An exposed methionine on a helix of the bacterial ribonuclease VapC is the most distinctive residue of this site. The starting design, a 64-residue minibinder with three helices, gathers its second and third helices around it, while its first lies across a neighbouring patch of aromatic and charged side chains. All structures and binding outcomes here are computational estimates, and none has been measured.

Target: MLVDTDVLIWYMRGNRNAFNAIEKKNNFHISVITYIELVQGMRNKMELNALRKSLRNWNVSIIYITEEISAKAMFYVEQHYLSQSIELADVFIGATAVAYGLPLLTGNEKHYKPLKDVRVTRFHP

Starting design: RKLSKAERELLARGFAAYDRYLEENPEAALQPETEEEAERQYFEGLSVRGLSDEEVEVVKRLLA

Structure prediction before any mutation:
């Protein structure tokens, strides 16, 4: 399971559904894009330390951007060239899910519908 | 070592507590000049938002 950024943000806001979803997993994957987005939201070193400790305790596997992920991301952007609603982070996260054959857990299903072959498991906050 | 479910729940409560503290105290979101001040402010925020002294001490150990 690849876990989208929004699920982890709901977790950090005290959302019980997000807590239960994360607690039910033995391990899960995140994109390096998700890691970067989470770090950018941290407001001091103590918050960052808490994030890193939590990720370590869940045995999170970070998936880095490979050549294949980059090529899939380029394909998605070219297919949606005229759309101004495509977010770069979503393109890379969707490409990661497809390249690794993983379902994506997200509450932003509509953001991934245009991206071919992304298999969404819907998260309800 | 593995954290207990109670310890993981406490870390999650800490995230939520500090987020609320910063919403109510936006001046605290400014970058403190020292790491000691940032640490003090973080744990003060947890206490103000309802973690007990014992719970805050557990979080301190978990983040050490």

Each step changes the working design, meaning the best one so far. The first replacement is F15M, in the binder's first helix, where the phenylalanine rests against target Y11, M12, A50 and L51. The model expects binding to rise. Methionine keeps Y11 and A50, and binder L11 now reaches target K53. A flexible chain may fit this hydrophobic patch more easily than a rigid ring. F15M is carried forward.

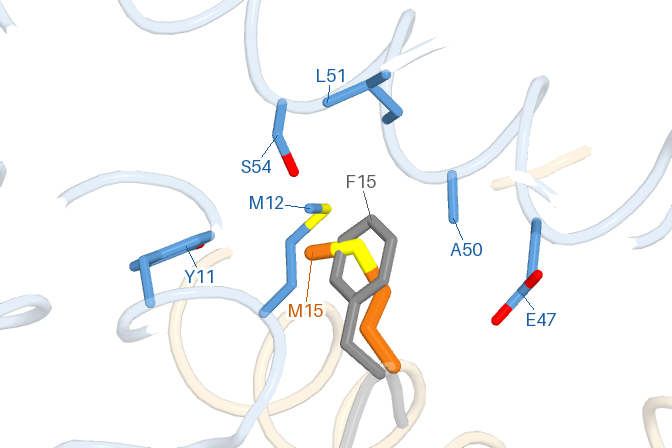
F15M near target Y11, M12, A50 and L51, with the old side chain gray, the new one orange and target residues blue. Each close-up shows one of several predicted models, with close polar atoms joined by dashes; the text follows the consensus of the predictions, so the two can differ.

Next is Y42W in the binder's second helix, where the tyrosine lies against target M46 and E47. This may render the binder far less potent than the working design, by the prediction. No reliable bound arrangement emerges, so there are no new contacts to read. Perhaps the larger indole cannot fit here. Y42 stays.

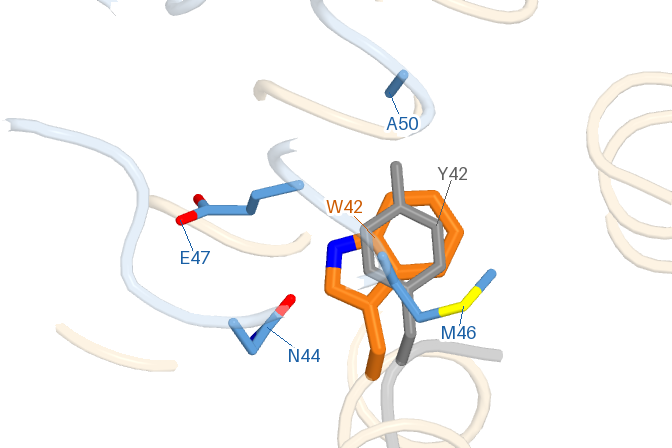
Y42W beside target N44, M46, E47 and A50.

A16T and Y18R come together in the first helix. Binder A16 touches target R13 and shares a backbone hydrogen bond with M12, while binder Y18 hydrogen-bonds to target N44 and contacts E47. With both replacements, the complex is predicted to be far less stable. The model cannot place this variant with any certainty. Threonine's branching suits helices poorly, and arginine gives up the phenol, but either could be responsible. Neither is kept.

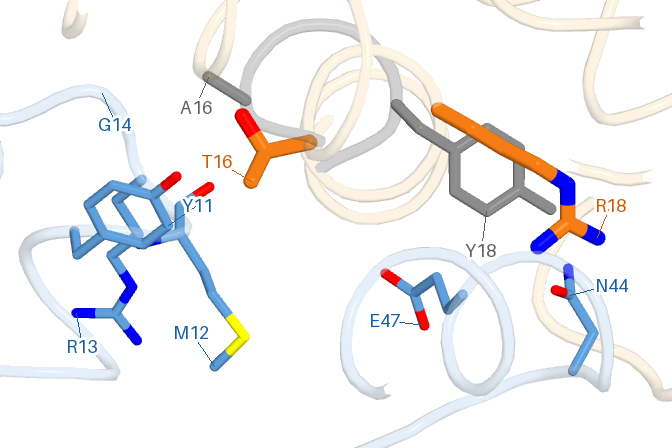
A16T and Y18R, laid onto the earlier design's pose, near target M12, R13, N44 and E47.

L3R alters the binder's opening loop, where the leucine touches target K53 and N57 and hydrogen-bonds to N57 through the backbone. Here the model expects binding to fall. Arginine retains only the side contact with N57. The binder's tail gains contacts with target N49 and K53, but binder L11, Y42 and L63 each lose one. A positive charge is plausibly a poor neighbour for K53, and the leucine remains.

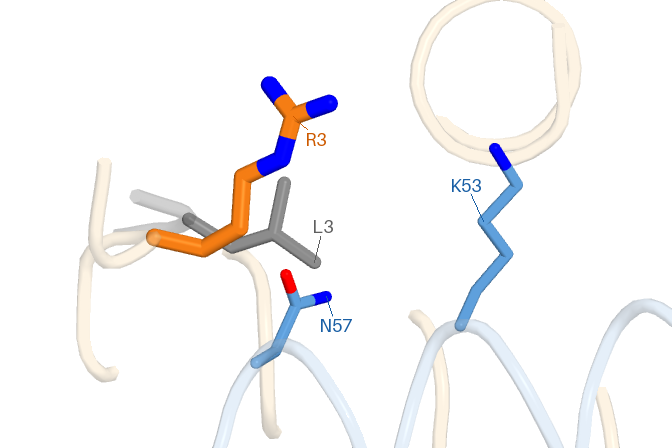
L3R beside target K53 and N57.

A12L enlarges a first-helix alanine that sits against target Y11 and F19. The prediction is that this may make the binder less potent. Leucine touches the same rings, but the surroundings shift: binder M15 trades target Y11 for L51, and binder R8 loses target N57. The extra bulk probably nudges the helix out of position, so the working design keeps alanine.

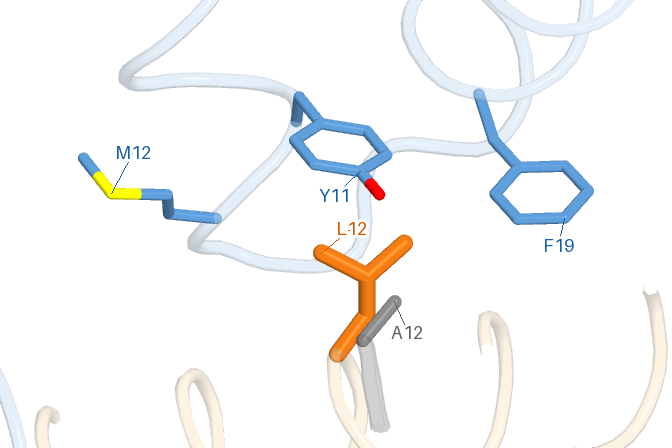
A12L beside target Y11, M12 and F19.

The following step pairs K2N with A16Q. Binder K2 only grazes target N57, and binder A16 has its contacts with target M12 and R13. Assuming the binder acquires both, the modelled complex will be less stable. N2 stays marginal, while Q16 keeps the alanine's contacts, reaches target G14 and hydrogen-bonds to the backbone of R13. These added contacts do not explain the decline, which cannot be assigned to either replacement. Both are dropped.

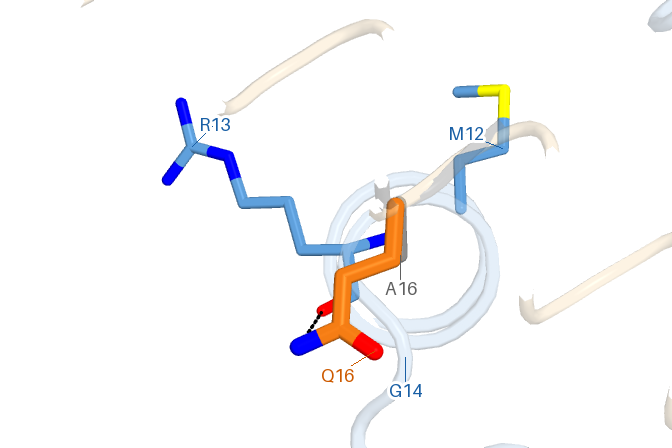
A16Q beside target M12, R13 and G14.

Y42E puts an acid in place of the binder tyrosine that meets target M46 and E47. The model expects binding to fall sharply, and finds no dependable way to seat the binder. Glutamate would remove the ring from M46 and bring a like charge toward E47. Taken with the tryptophan result, this suggests that the spot needs a ring of about tyrosine's size. Y42 is retained.

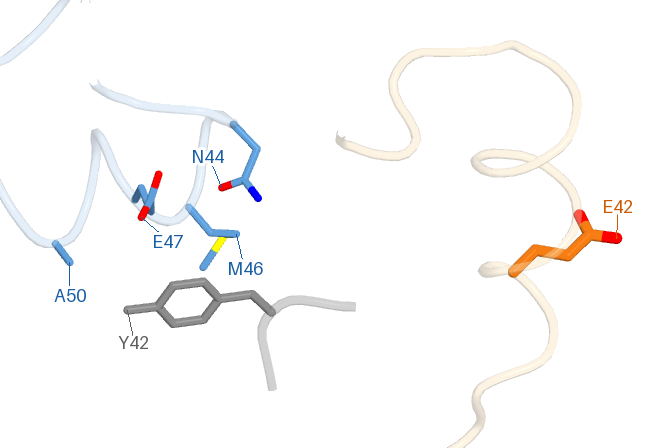
Y42E, laid onto the earlier design's pose, near target N44, M46, E47 and A50.

E35D shortens a second-helix glutamate that lies against target K45 and forms a salt bridge with it. This may render the binder more potent, according to the model. Aspartate makes the same contacts, so they offer no explanation, though a shorter side chain might lose less freedom on pairing with the lysine. E35D joins the working design.

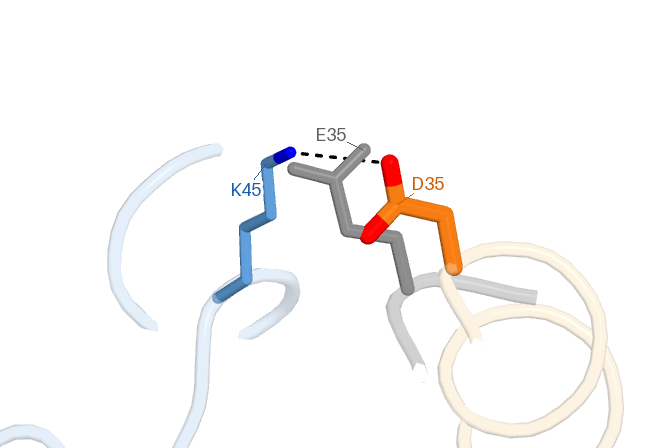
E35D beside target K45.

D19N neutralizes a first-helix aspartate that forms a salt bridge with target R43 but also sits near the like charge of target E47. With this replacement, the complex is predicted to be less stable. Asparagine escapes the repulsion and holds R43 by an ordinary hydrogen bond. The charge pair seems to be worth more than the repulsion costs, and D19 stays.

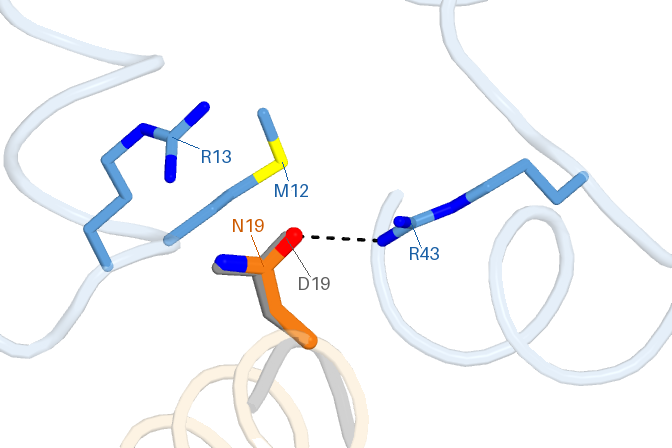
D19N near target M12, R13 and R43.

D19S puts a smaller polar group at the same binder position, between target R43 and E47. The model expects binding to weaken. Serine also offers R43 only a hydrogen bond, and binder L62 loses its backbone hydrogen bond to target K53. Both neutral residues point to the missing charge as the likely cause, so aspartate is kept.

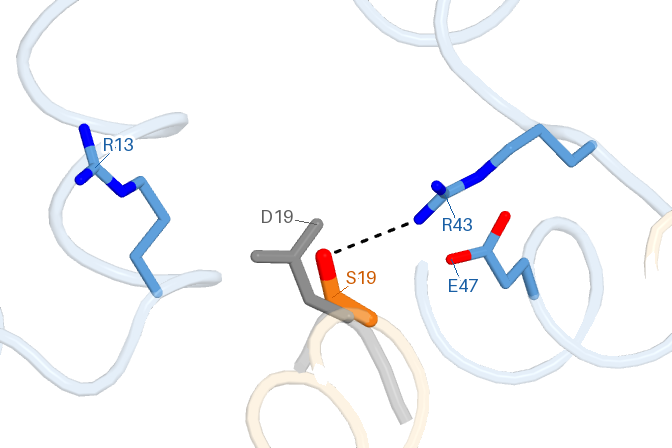
D19S near target R13, R43 and E47.

E9Q swaps acid for amide at a first-helix residue resting on target F19. The model suggests that this may leave the binder far less potent. Glutamine still touches F19, and binder K5 now does too, but binder A12 loses both target Y11 and F19. Target R16 is nearby, so the negative charge may help hold this end of the helix in place. E9 remains.

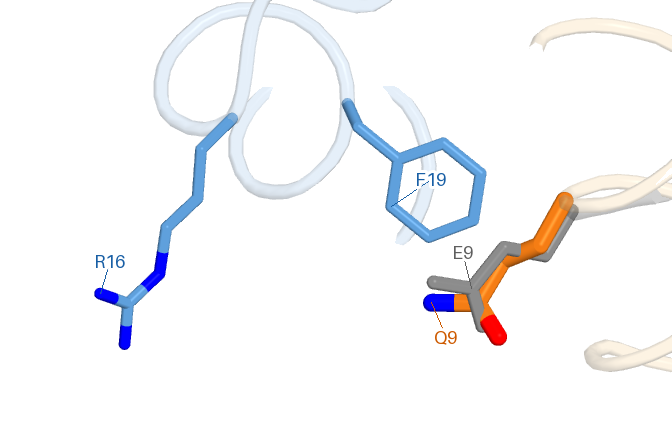
E9Q beside target R16 and F19.

L22A trims a leucine late in the binder's first helix, where it contacts target R43. Assuming the binder acquires it, the complex is expected to be more stable. Alanine still touches R43, and the other contacts are unchanged. The reason is unclear, though a small, helix-favoring residue may leave the arginine more room. L22A is carried forward.

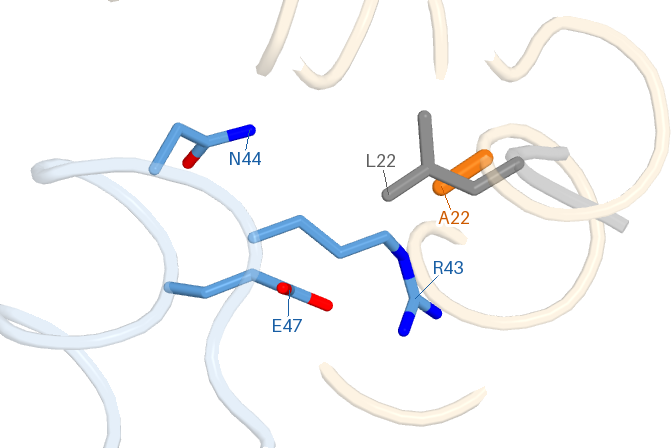
L22A near target R43, N44 and E47.

M15F restores the original ring at binder position 15, where methionine now touches target M12 and A50. The model expects binding to drop steeply. Phenylalanine keeps both contacts and adds target M42 and E47, and binder D19 gains a salt bridge with target R13. However, binder A12 comes away from target Y11 and F19, as it did with E9Q. The ring appears to gain its contacts by unseating the helix, which agrees with the first step. Methionine stays.

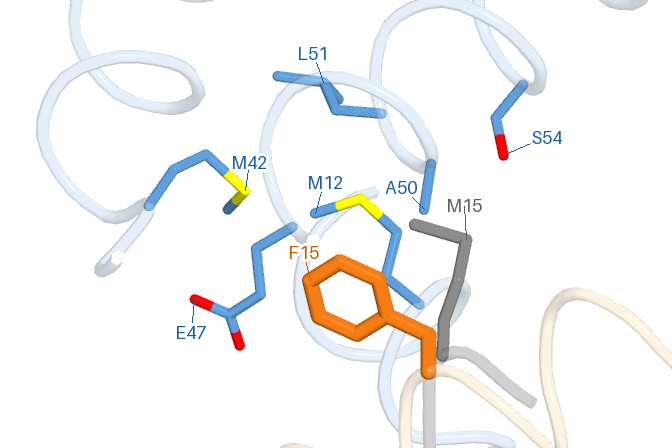
M15F near target M12, M42, E47 and A50.

F43Y and L62I arrive together. Binder F43, in the second helix, leans on target M46, and binder L62, in the third, has a backbone hydrogen bond to target K53. The pair may make the binder more potent, as modelled. Y43 maintains the M46 contact, while I62 lies against K53 in place of the hydrogen bond. Isoleucine may suit the lysine's hydrocarbon stem, and tyrosine adds a polar edge to the ring, but neither can be credited alone. Both enter the working design.

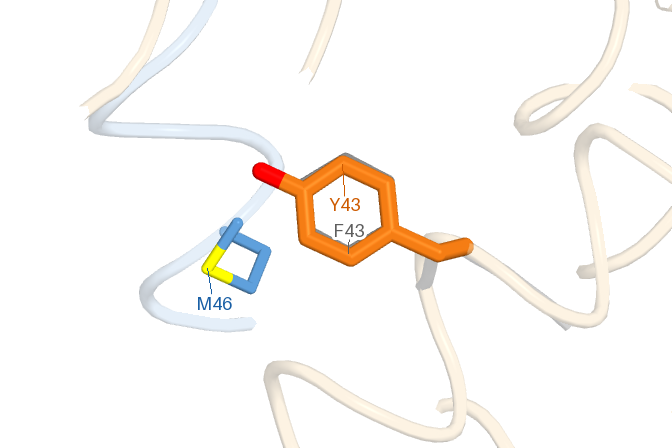
F43Y beside target M46.

Y18N replaces the binder tyrosine that hydrogen-bonds to target N44 and rests against E47. With it, the complex is predicted to be less stable. Asparagine hydrogen-bonds to E47 but no longer engages N44, and binder L3 and L11 both lose target K53. Tyrosine's combination of ring and hydroxyl probably matters, which would also fit the earlier variant containing Y18R. Y18 is kept.

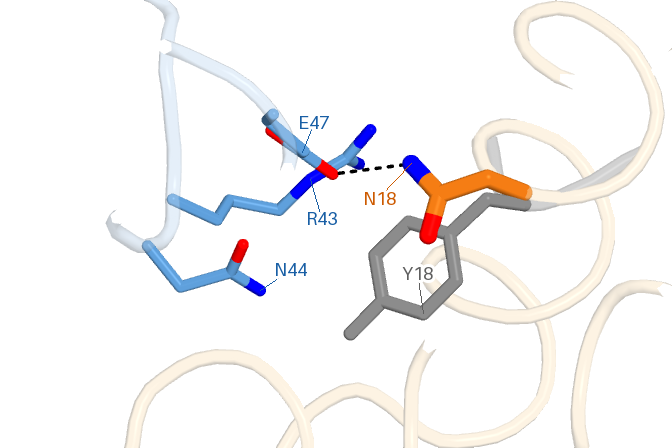
Y18N near target R43, N44 and E47.

D19N is now combined with L51F. Binder D19 pairs with target R43, close to E47, whereas binder L51 is a loop residue with no lasting target contact. For this pair, the model expects binding to fall. N19 again makes just a hydrogen bond to R43, F51 stays off the target, and binder D35 lies closer against target K45. Since D19N was unfavorable alone, the lost salt bridge is the likely cause. Neither replacement is adopted.

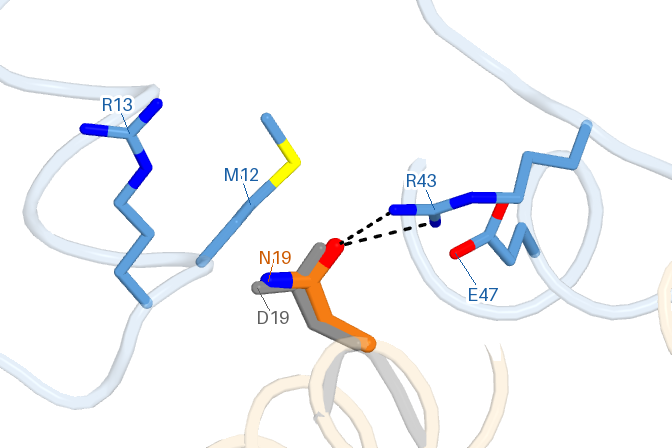
D19N near target M12, R13, R43 and E47.

E33K reverses a charge in the loop before the binder's second helix, at a residue that does not consistently touch the target. This may leave the binder about equally potent, by the prediction. Lysine finds no partner either, which presumably explains the indifference. The working design is unchanged.

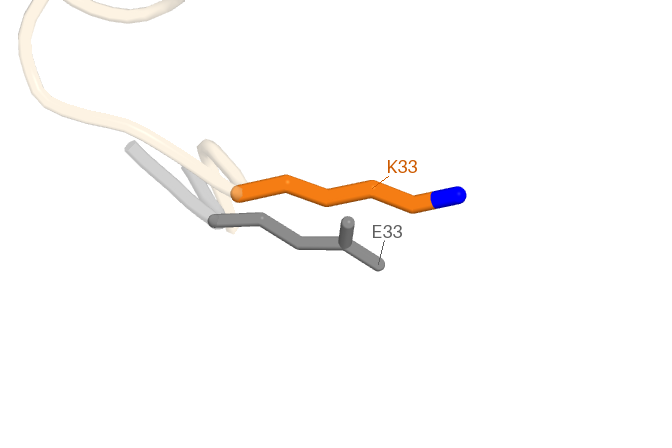
E33K, with no target residue close enough to be drawn.

T34S removes a methyl group from the next residue in that binder loop, also without a regular target contact. Assuming the binder acquires it, the modelled complex will be about as stable as before. Serine remains clear of the target. Binder L3 loses target K53 and binder R8 loses target N57, at no apparent cost. T34 stays.

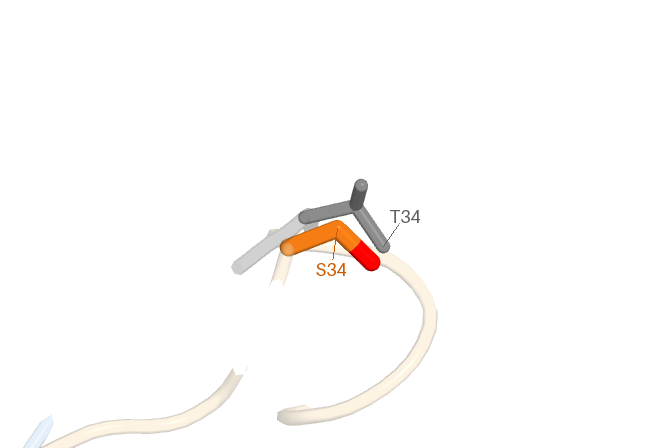
T34S, with no target residue close enough to be drawn.

The best design overall carries F15M, L22A, E35D, F43Y and L62I. It is predicted to bind far better than the starting design, with a confidently modelled interface.

Final design: RKLSKAERELLARGMAAYDRYAEENPEAALQPETDEEAERQYYEGLSVRGLSDEEVEVVKRILA

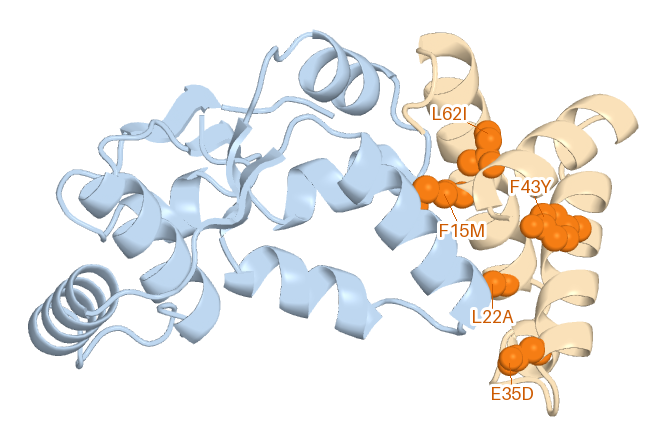
The whole final complex, with the target pale blue, the binder pale orange and side chains that differ from the start as orange spheres.

For this target, the predictions favor a close fit along the binder's first helix: alanine at 12 against target Y11 and F19, flexible methionine at 15 against target M12 and A50, and alanine at 22 beside target R43. Alanine also serves at 16, although its alternatives were tested only in pairs. Tyrosine is preferred at binder 18, reaching target N44 and E47, and at binder 42, which joins binder E39 and Y43 around target M46. Binder L3, L11, I62 and L63 supply aliphatic side chains around target K53.

The predictions also favor acids facing the target's basic residues: binder E9 for R16, with which it forms a salt bridge in the final design, D19 for R43 and D35 for K45. Binder R8 complements target E23, while loop positions 33 and 34 appear tolerant. The changes to avoid are neutralizing binder 9 or 19, adding bulk at 12 or 15, placing arginine at 3, and giving up either tyrosine at 18 or 42. Extra contacts alone are a poor guide here, especially when they come with binder A12 lifting away from the target's aromatic rings.